Student: The target is the cyanobacterial ribosomal silencing factor RsfS: MRDRDQLNQSSTIATNPEAQGESQRLAWTIAQAASELQAEDIVLLQVTEVSYLADYFILATGNSKTQVRAISDAIQAKVASQTQQHPVRMEGQAERNWILQDYGDAIAHILLPEEREFYNIEAFWGHAERIDFQST

The starting nanobody, numbered sequentially rather than by an antibody scheme, is: EVQLVESGGGLVQPGRSLTLSCAASGFTVSNYGMGWYRQAPGKQRELVAAINDGGTNYADSVKGRFTISRDNAKNSIYLQMNSLRPEDTALYYCARIDPRVGPSDTVWGQGTQVTVSS

Structure prediction before any mutation:
Amino acid sequence: MRDRDQLNQSSTIATNPEAQGESQRLAWTIAQAASELQAEDIVLLQVTEVSYLADYFILATGNSKTQVRAISDAIQAKVASQTQQHPVRMEGQAERNWILQDYGDAIAHILLPEEREFYNIEAFWGHAERIDFQST
Amino acid sequence: EVQLVESGGGLVQPGRSLTLSCAASGFTVSNYGMGWYRQAPGKQRELVAAINDGGTNYADSVKGRFTISRDNAKNSIYLQMNSLRPEDTALYYCARIDPRVGPSDTVWGQGTQVTVSS
């Protein structure tokens, strides 16, 4: 995270600019939208220190292709309304086994349970800070 | 053009060791998450070990016995399998997983068979 963004911990390096707060807000907005659609096992992985691709990966499980699509649509709508951002790229919309939404600093993954277990993306980033999202 | 080729499988007795190799072409392994998966007969494919720049991770069933490693000069990853058990019998696949690009950029090898039997 440092050099670039060792969060909150007494850093004299001024590395917590608005951009860091923006990616955190974006990741939180994604997780909240998924939670509102009753996605299961919502996890945020803070990957800033271990990936040069993004700051956050957000994973969520939908229990049917219909719910996966609904979660994906809800994420896009909430992110657009709260941050005015849109995905720079999406994948998996037709098949809905695993939908990916790439916002640059945050990447959302919405998967069926079987696809999530099969790929086990979390294991590839098992040393990243893990936040289990528990919103009501 | 992107390929993963596994090798090193075979028939071994319980308690012995094997090293699996996965040679990559068409991309640089150090730029991606790489992993070993296995599929036992009649079961779903499962992740065994994963490696990226942040470190390594293992399934609970192989922790302490298997070690994943990477040799950037040979553009290859390896799986050192020690203290093999009959339950480790499976077809072992090398994979490139890129969570930024999702399922369309996942690359699989054809697999190498490991059989652990008396």
């Amino acid at each position: 995270m440092r050099d670039r963004d060792q969060l909150n911990q007494s850093s004299t390096i001024a590395t917590n600019p608005e951009a860091q707060g923006e990616s955190q807000r974006l990741a939180w907005t994604i997780a909240q939208a998924a939670s509102e659609l009753q996605a299961e096992d919502i996890v945020l992985l803070q990957v800033t220190e271990v990936s040069y691709l993004a700051d956050y990966f957000i994973l969520a499980t939908g229990n049917s292709k219909t719910q996966v699509r609904a979660i994906s649509d809800a994420i896009q709508a909430k992110v657009a309304s709260q941050t005015q951002q849109h995905p720079v790229r999406m994948e998996g919309q037709a098949e809905r086994n695993w939908i990916l939404q790439d916002y640059g600093d945050a990447i959302a993954h919405i998967l069926l349970p079987e696809e999530r277990e099969f790929y086990n993306i979390e294991a590839f980033w098992g040393h990243a800070e893990r936040i289990d999202f528990q919103s009501t | 053009e992107v390929q993963l080729v596994e090798s090193g499988g075979g028939l071994v007795q319980p308690g012995r060791s094997l090293t699996l190799s996965c040679a990559a072409s068409g991309f640089t392994v150090s730029n991606y998450g790489m992993g070993w998966y296995r599929q036992a007969p009649g079961k779903q494919r499962e992740l065994v070990a994963a490696i990226n720049d942040g470190g390594t991770n293992y399934a609970d069933s192989v922790k302490g016995r298997f070690t994943i490693s990477r040799d950037n000069a040979k553009n290859s990853i390896y799986l050192q399998m020690n203290s093999l058990r009959p339950e480790d019998t499976a077809l072992y696949y090398c994979a490139r997983i890129d969570p930024r690009v999702g399922p369309s950029d996942t690359v699989w090898g054809q697999g190498t068979q490991v059989t652990v039997s008396s």

How does it sit?

Tutor: All structures and binding effects here are computed, not measured. Binder Tyr37, Leu47, Ala50 and Ile97 surround the target's helical Phe124, while binder Arg45 and Trp108 cover target Phe118. CDR3 reaches the target's strands, where binder Arg100 forms a salt bridge with target Asp102 and rests against Leu53 and Ile107.

Student: The first mutant has arginine in place of Gly33, which grazes target Phe124 from CDR1, and lysine in place of Arg100. Does predicted binding get better or worse?

Tutor: Worse, most likely. No reliable pose emerges, so contacts cannot explain why.

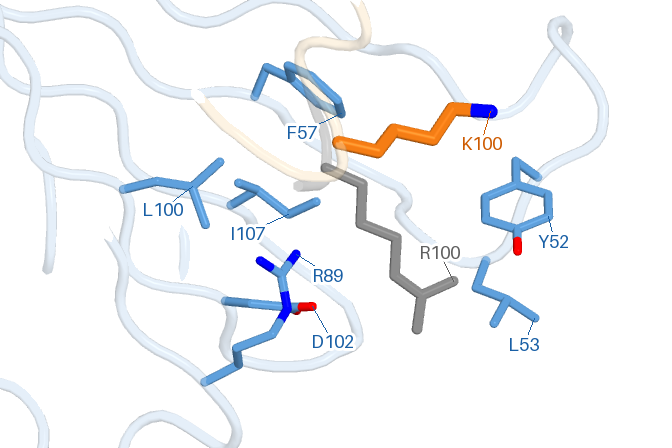
Lysine in place of Arg100 near target Asp102 and Ile107, with the old side chain gray, the new orange and target residues blue. These views use one predicted model apiece and draw its polar contacts as dashes; some don't hold up in repeat predictions, and the text doesn't count them.

Student: Asn57 hydrogen-bonds to target Ala123, and Ser104 to target Glu91. With serine in place of Asn57, threonine in place of Arg100 and glycine in place of Ser104, are we expected to lose affinity?

Tutor: No, predicted affinity is about the same, and the start remains the running best. Ser57 keeps its bond, while Gly104 loses contact. Thr100 gives up the salt bridge but adds packing against target Phe57, perhaps compensating.

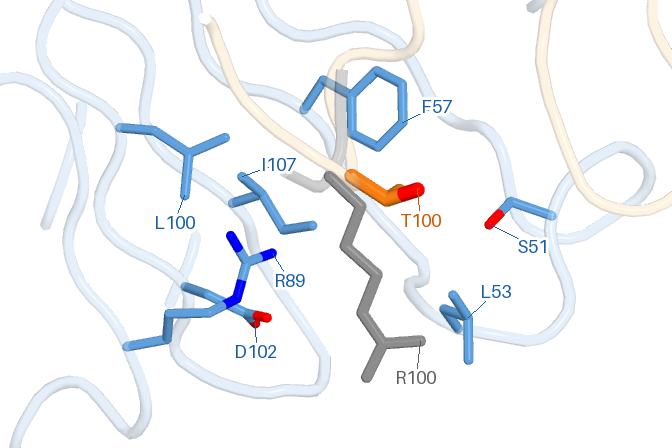
Threonine in place of Arg100, near target Leu53, Phe57 and Ile107.

Student: Would aspartate in place of Asn57, beside target Ala123, with lysine in place of Arg100, be expected to raise or lower binding?

Tutor: Lower it, most likely. The pose is uncertain. Both lysine mutants fare worse, but neither isolates that substitution.

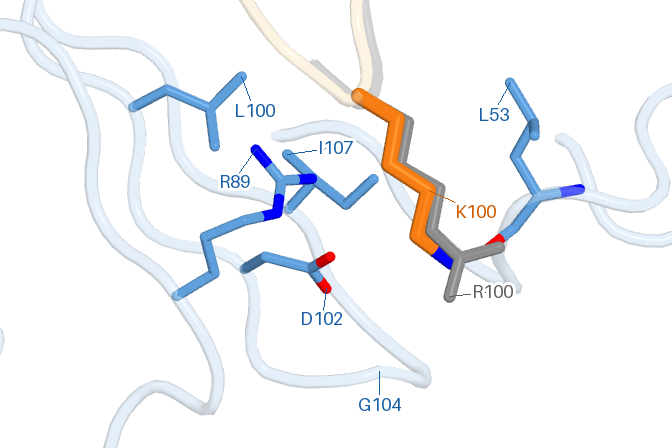
Lysine in place of Arg100, near target Leu53 and Asp102.

Student: Asn52 bonds to target Phe124's backbone, and Pro103 lies against target Trp98. What is your verdict on phenylalanine in place of Asn52 and methionine in place of Pro103?

Tutor: Unfavourable; predicted binding goes down. Phenylalanine cannot make that side-chain hydrogen bond, but no dependable pose supports this explanation.

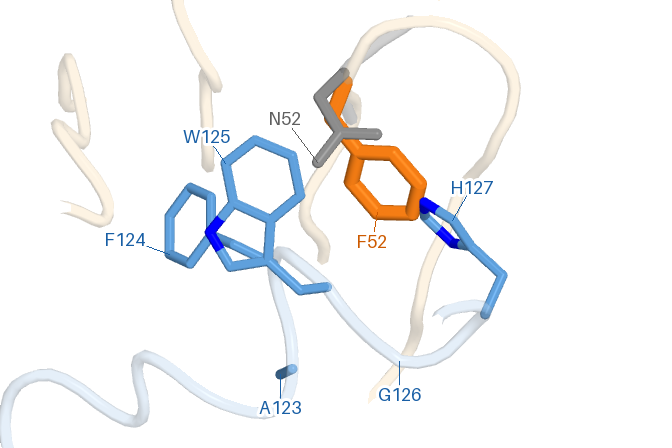
Phenylalanine in place of Asn52, laid onto the earlier pose near target Phe124 and Trp125.

Student: Asp53 and Thr56 skim target Tyr52 and His127 respectively; Ile97 meets target Tyr119 and Phe124. Is modelled binding better or worse with serine in place of Asp53, aspartate in place of Thr56 and phenylalanine in place of Ile97?

Tutor: Probably worse. Another ring might crowd the target's aromatics, though the binder's placement is unresolved.

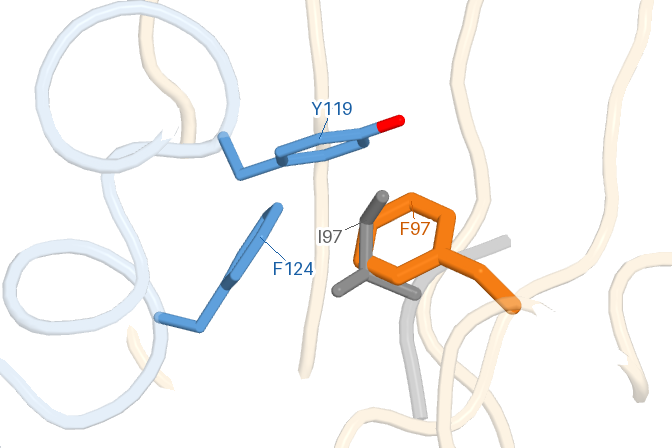
Phenylalanine in place of Ile97, near target Tyr119 and Phe124.

Student: Val101 brushes target Arg89, Glu91 and Leu100. With serine in place of Val101 and proline in place of Gly33, by target Phe124, are we expected to lose affinity?

Tutor: No, we are predicted to gain it, making this the running best. Pro33 settles against target Phe124 and Trp125, while Ser101 makes little contact. Proline's nonpolar ring plausibly fills space glycine leaves empty, although either substitution could contribute.

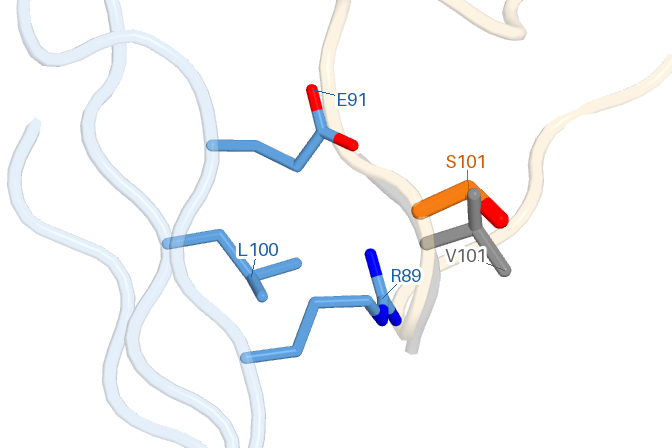
Serine in place of Val101, near target Arg89, Glu91 and Leu100.

Student: Pro99 contacts target Leu53, Phe57, Trp125 and His109. Would valine in place of Pro99, glutamine in place of Asn52 and glycine in place of Arg100 be predicted to raise or lower binding?

Tutor: Lower it, most likely. Val99 still packs, but Gln52 bonds to target His127 instead of Phe124, and Gly100 keeps only a backbone bond to target Arg89. Losing arginine's packing and charge together may be costly.

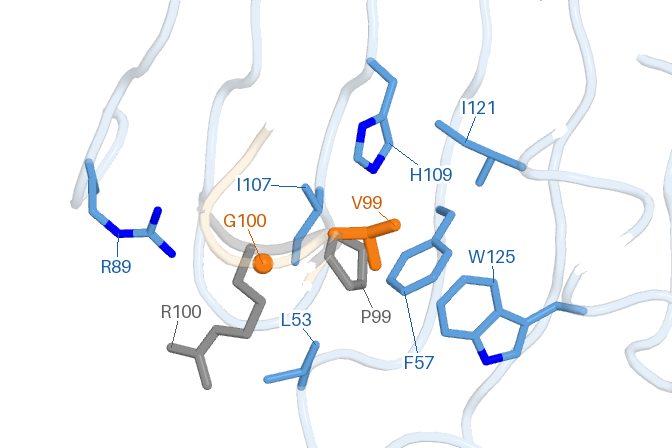
Valine in place of Pro99 and glycine in place of Arg100, near target Phe57, Arg89 and Trp125.

Student: Gly102 hardly reaches target Trp98 and Leu100. What is your verdict on proline in place of Gly102, with isoleucine in place of Pro103, also beside Trp98?

Tutor: Favourable; predicted binding goes up, and both carry forward. Pro102 now covers those two residues. Ile103 contacts target Glu91, Trp98 and Ile99, bonding to Glu91 through its backbone. Fuller coverage of this largely hydrophobic strand surface probably outweighs the contacts binder Pro99 loses.

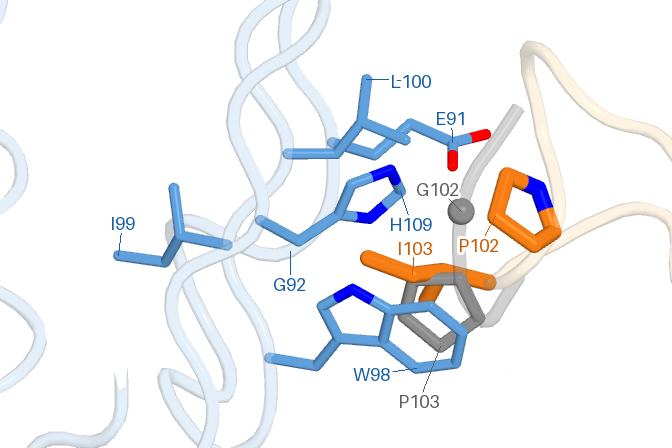
Proline in place of Gly102 and isoleucine in place of Pro103, near target Glu91, Trp98 and Leu100.

Student: Ser101 now hydrogen-bonds to target Arg89. With threonine in place of Ser101 and proline in place of Ile103, are we expected to lose affinity?

Tutor: Yes, predicted affinity falls. These positions lose their bonds to target Arg89 and Glu91, and binder Pro102 leaves target Trp98 and Leu100. Consecutive prolines may bend the loop unsuitably.

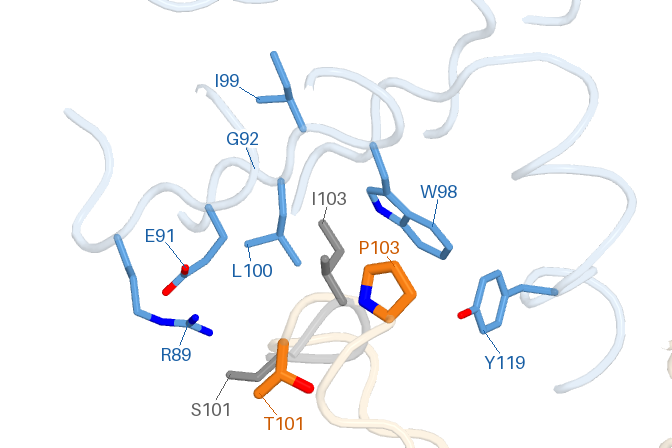
Threonine in place of Ser101 and proline in place of Ile103, near target Arg89, Glu91 and Trp98.

Student: Gly54 grazes target His127, and Arg100 now also bonds to the backbones of target Leu53 and Gly104. Would aspartate in place of Gly54 and glycine in place of Arg100 be expected to raise or lower binding?

Tutor: Probably lower it. Asp54 reaches target Val50, which seemingly cannot repay the loss of all arginine's side-chain contacts.

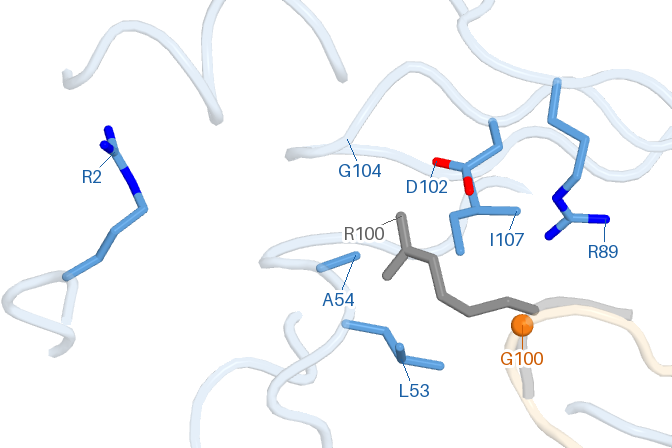
Glycine in place of Arg100, near target Leu53, Asp102 and Gly104.

Student: Gly55 skims target His127, while Ser101 and Ser104 bond to target Arg89 and Glu91. How do you judge serine in place of Gly55, arginine in place of Ser101 and tyrosine in place of Ser104?

Tutor: Unfavourable; modelled binding drops. Ser55 bonds to target His127, and Arg101 pairs with target Glu91 but approaches the positive Arg89. That repulsion, and Tyr104's missing hydrogen bond, may outweigh the gains.

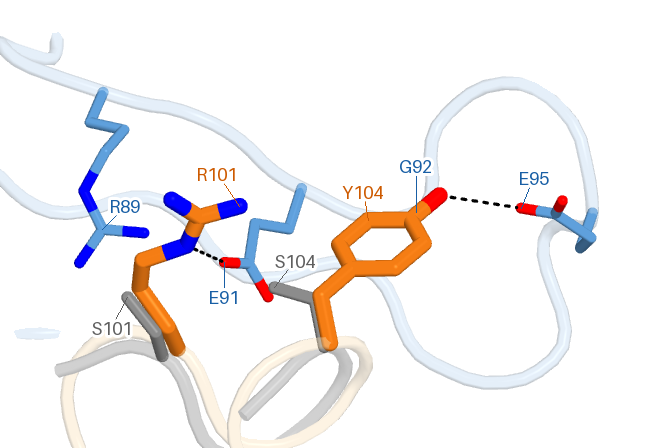
Arginine in place of Ser101 and tyrosine in place of Ser104, near target Arg89 and Glu91.

Student: Is predicted binding better or worse with arginine in place of Pro33, against target Phe124 and Trp125, and asparagine in place of the salt-bridging Arg100?

Tutor: Far worse, most likely. No trustworthy pose results; disturbing two contact patches at once is a possible cause.

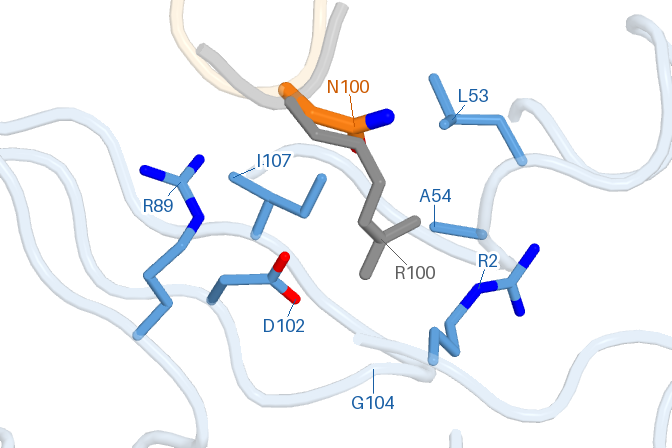
Asparagine in place of Arg100, laid onto the earlier pose near target Asp102 and Ile107.

Student: Pro33 and Pro99 both touch target Trp125. With glutamate in place of Pro33 and alanine in place of Pro99, are we expected to lose affinity?

Tutor: Yes, predicted affinity falls sharply. Both still touch Trp125, and Glu33 even bonds to it, but binder Tyr37 loses its packing against target Tyr119. Burying a charge among aromatic rings may be expensive.

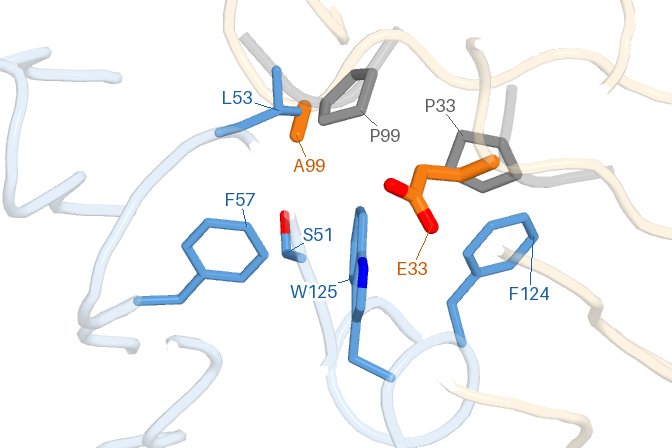
Glutamate in place of Pro33 and alanine in place of Pro99, near target Phe57, Phe124 and Trp125.

Student: Ser30 has no lasting contact, Gly55 skims target His127, and Ile97 meets target Phe124. Would glycine in place of Ser30, asparagine in place of Gly55 and alanine in place of Ile97 be expected to raise or lower binding?

Tutor: Raise it, most likely; this becomes the running best. Asn55 rests against target His127, Ala97 still reaches Phe124, and binder Tyr37, Ala50 and Asn52 gain contacts. The smaller alanine may let the target helix settle closer, though no substitution is isolated.

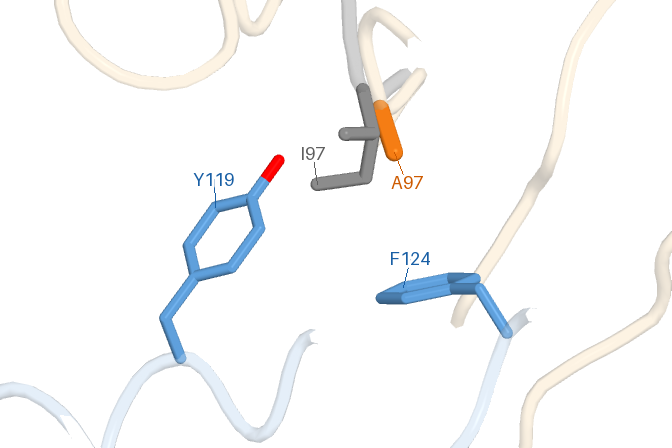
Alanine in place of Ile97, near target Tyr119 and Phe124.

Student: Pro33 and Ala97 touch target Phe124, and Asn57 bonds to target Ala123. What is your verdict on glutamate in place of Pro33, arginine in place of Asn57 and valine in place of Ala97?

Tutor: Very unfavourable; predicted binding plunges. Without a credible pose the cause is unclear, though charge at binder position 33 is again a suspect.

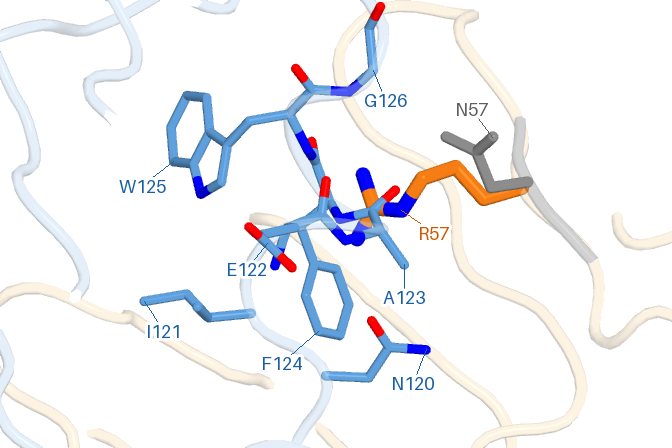
Arginine in place of Asn57, laid onto the earlier pose near target Ala123 and Phe124.

Student: Ala50 sits against target Ala123 and Phe124, and Asn55 against target His127. Is computed binding better or worse with valine in place of Ala50 and threonine in place of Asn55?

Tutor: Far worse, most likely. Val50 keeps the same partners, while Thr55 nearly loses His127. Valine may crowd the helix, but the contacts hardly explain so large a drop.

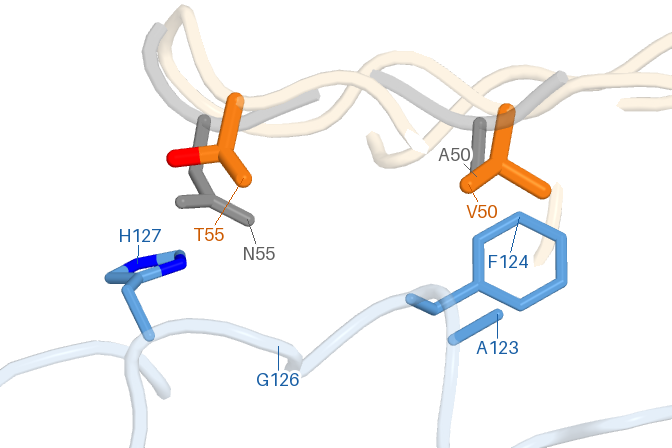
Valine in place of Ala50 and threonine in place of Asn55, near target Ala123, Phe124 and His127.

Student: Gly35 grazes target Phe124. With phenylalanine in place of Gly35 and tyrosine in place of Arg100, the partner of target Asp102, are we expected to lose affinity?

Tutor: Yes, predicted affinity falls steeply. No convincing pose appears. Phenylalanine may lack room, and tyrosine cannot keep the salt bridge.

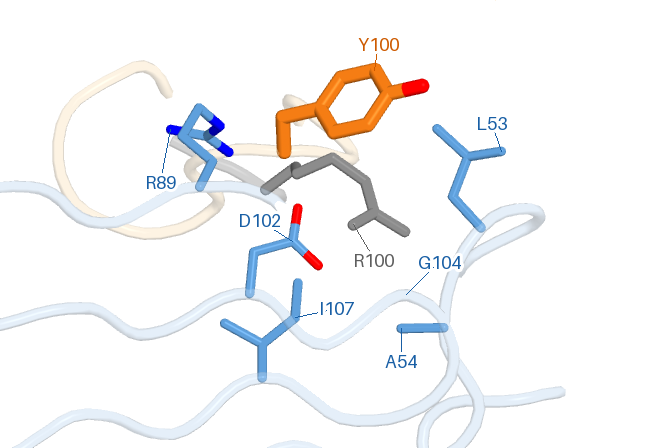
Tyrosine in place of Arg100, near target Leu53, Asp102 and Ile107.

Student: Which design is best overall?

Tutor: The one carrying Gly30, Pro33, Asn55, Ala97, Ser101, Pro102 and Ile103, with a confidently modelled interface and far better predicted binding than the start: EVQLVESGGGLVQPGRSLTLSCAASGFTVGNYPMGWYRQAPGKQRELVAAINDGNTNYADSVKGRFTISRDNAKNSIYLQMNSLRPEDTALYYCARADPRSPISDTVWGQGTQVTVSS

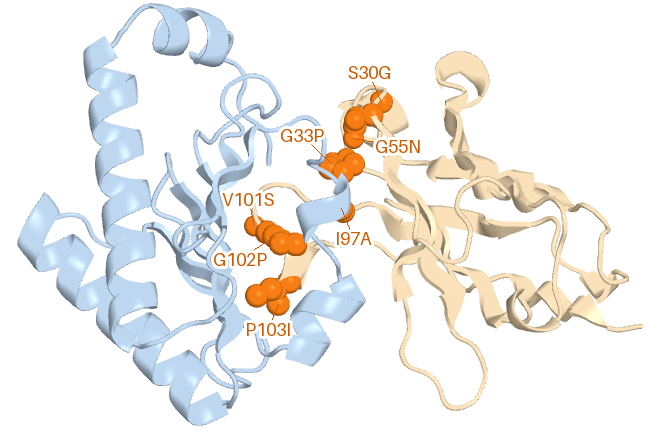
The final complex, target pale blue and binder pale orange, with side chains differing from the start as orange spheres.

Student: What does this target want from a binder?

Tutor: The predictions favor compact, nonpolar residues around target Phe124: binder Pro33, Ala50 and Ala97, beside framework Tyr37 and Leu47, with Arg45 and Trp108 covering target Phe118. Binder asparagines 52, 55 and 57 suit the target's nearby backbone and His127.

In CDR3, they favor hydrophobic Pro102 and Ile103 over target Trp98, and small, hydrogen-bonding serines at 101 and 104 facing target Arg89 and Glu91. Binder Arg100 pairs with target Asp102, although threonine is tolerated in one mutant.

They disfavor charge at binder position 33, extra bulk at 35, 50, 52 or 97, glycine at 100, and positive charge at 101. Each preference is an inference, since every mutant combines substitutions.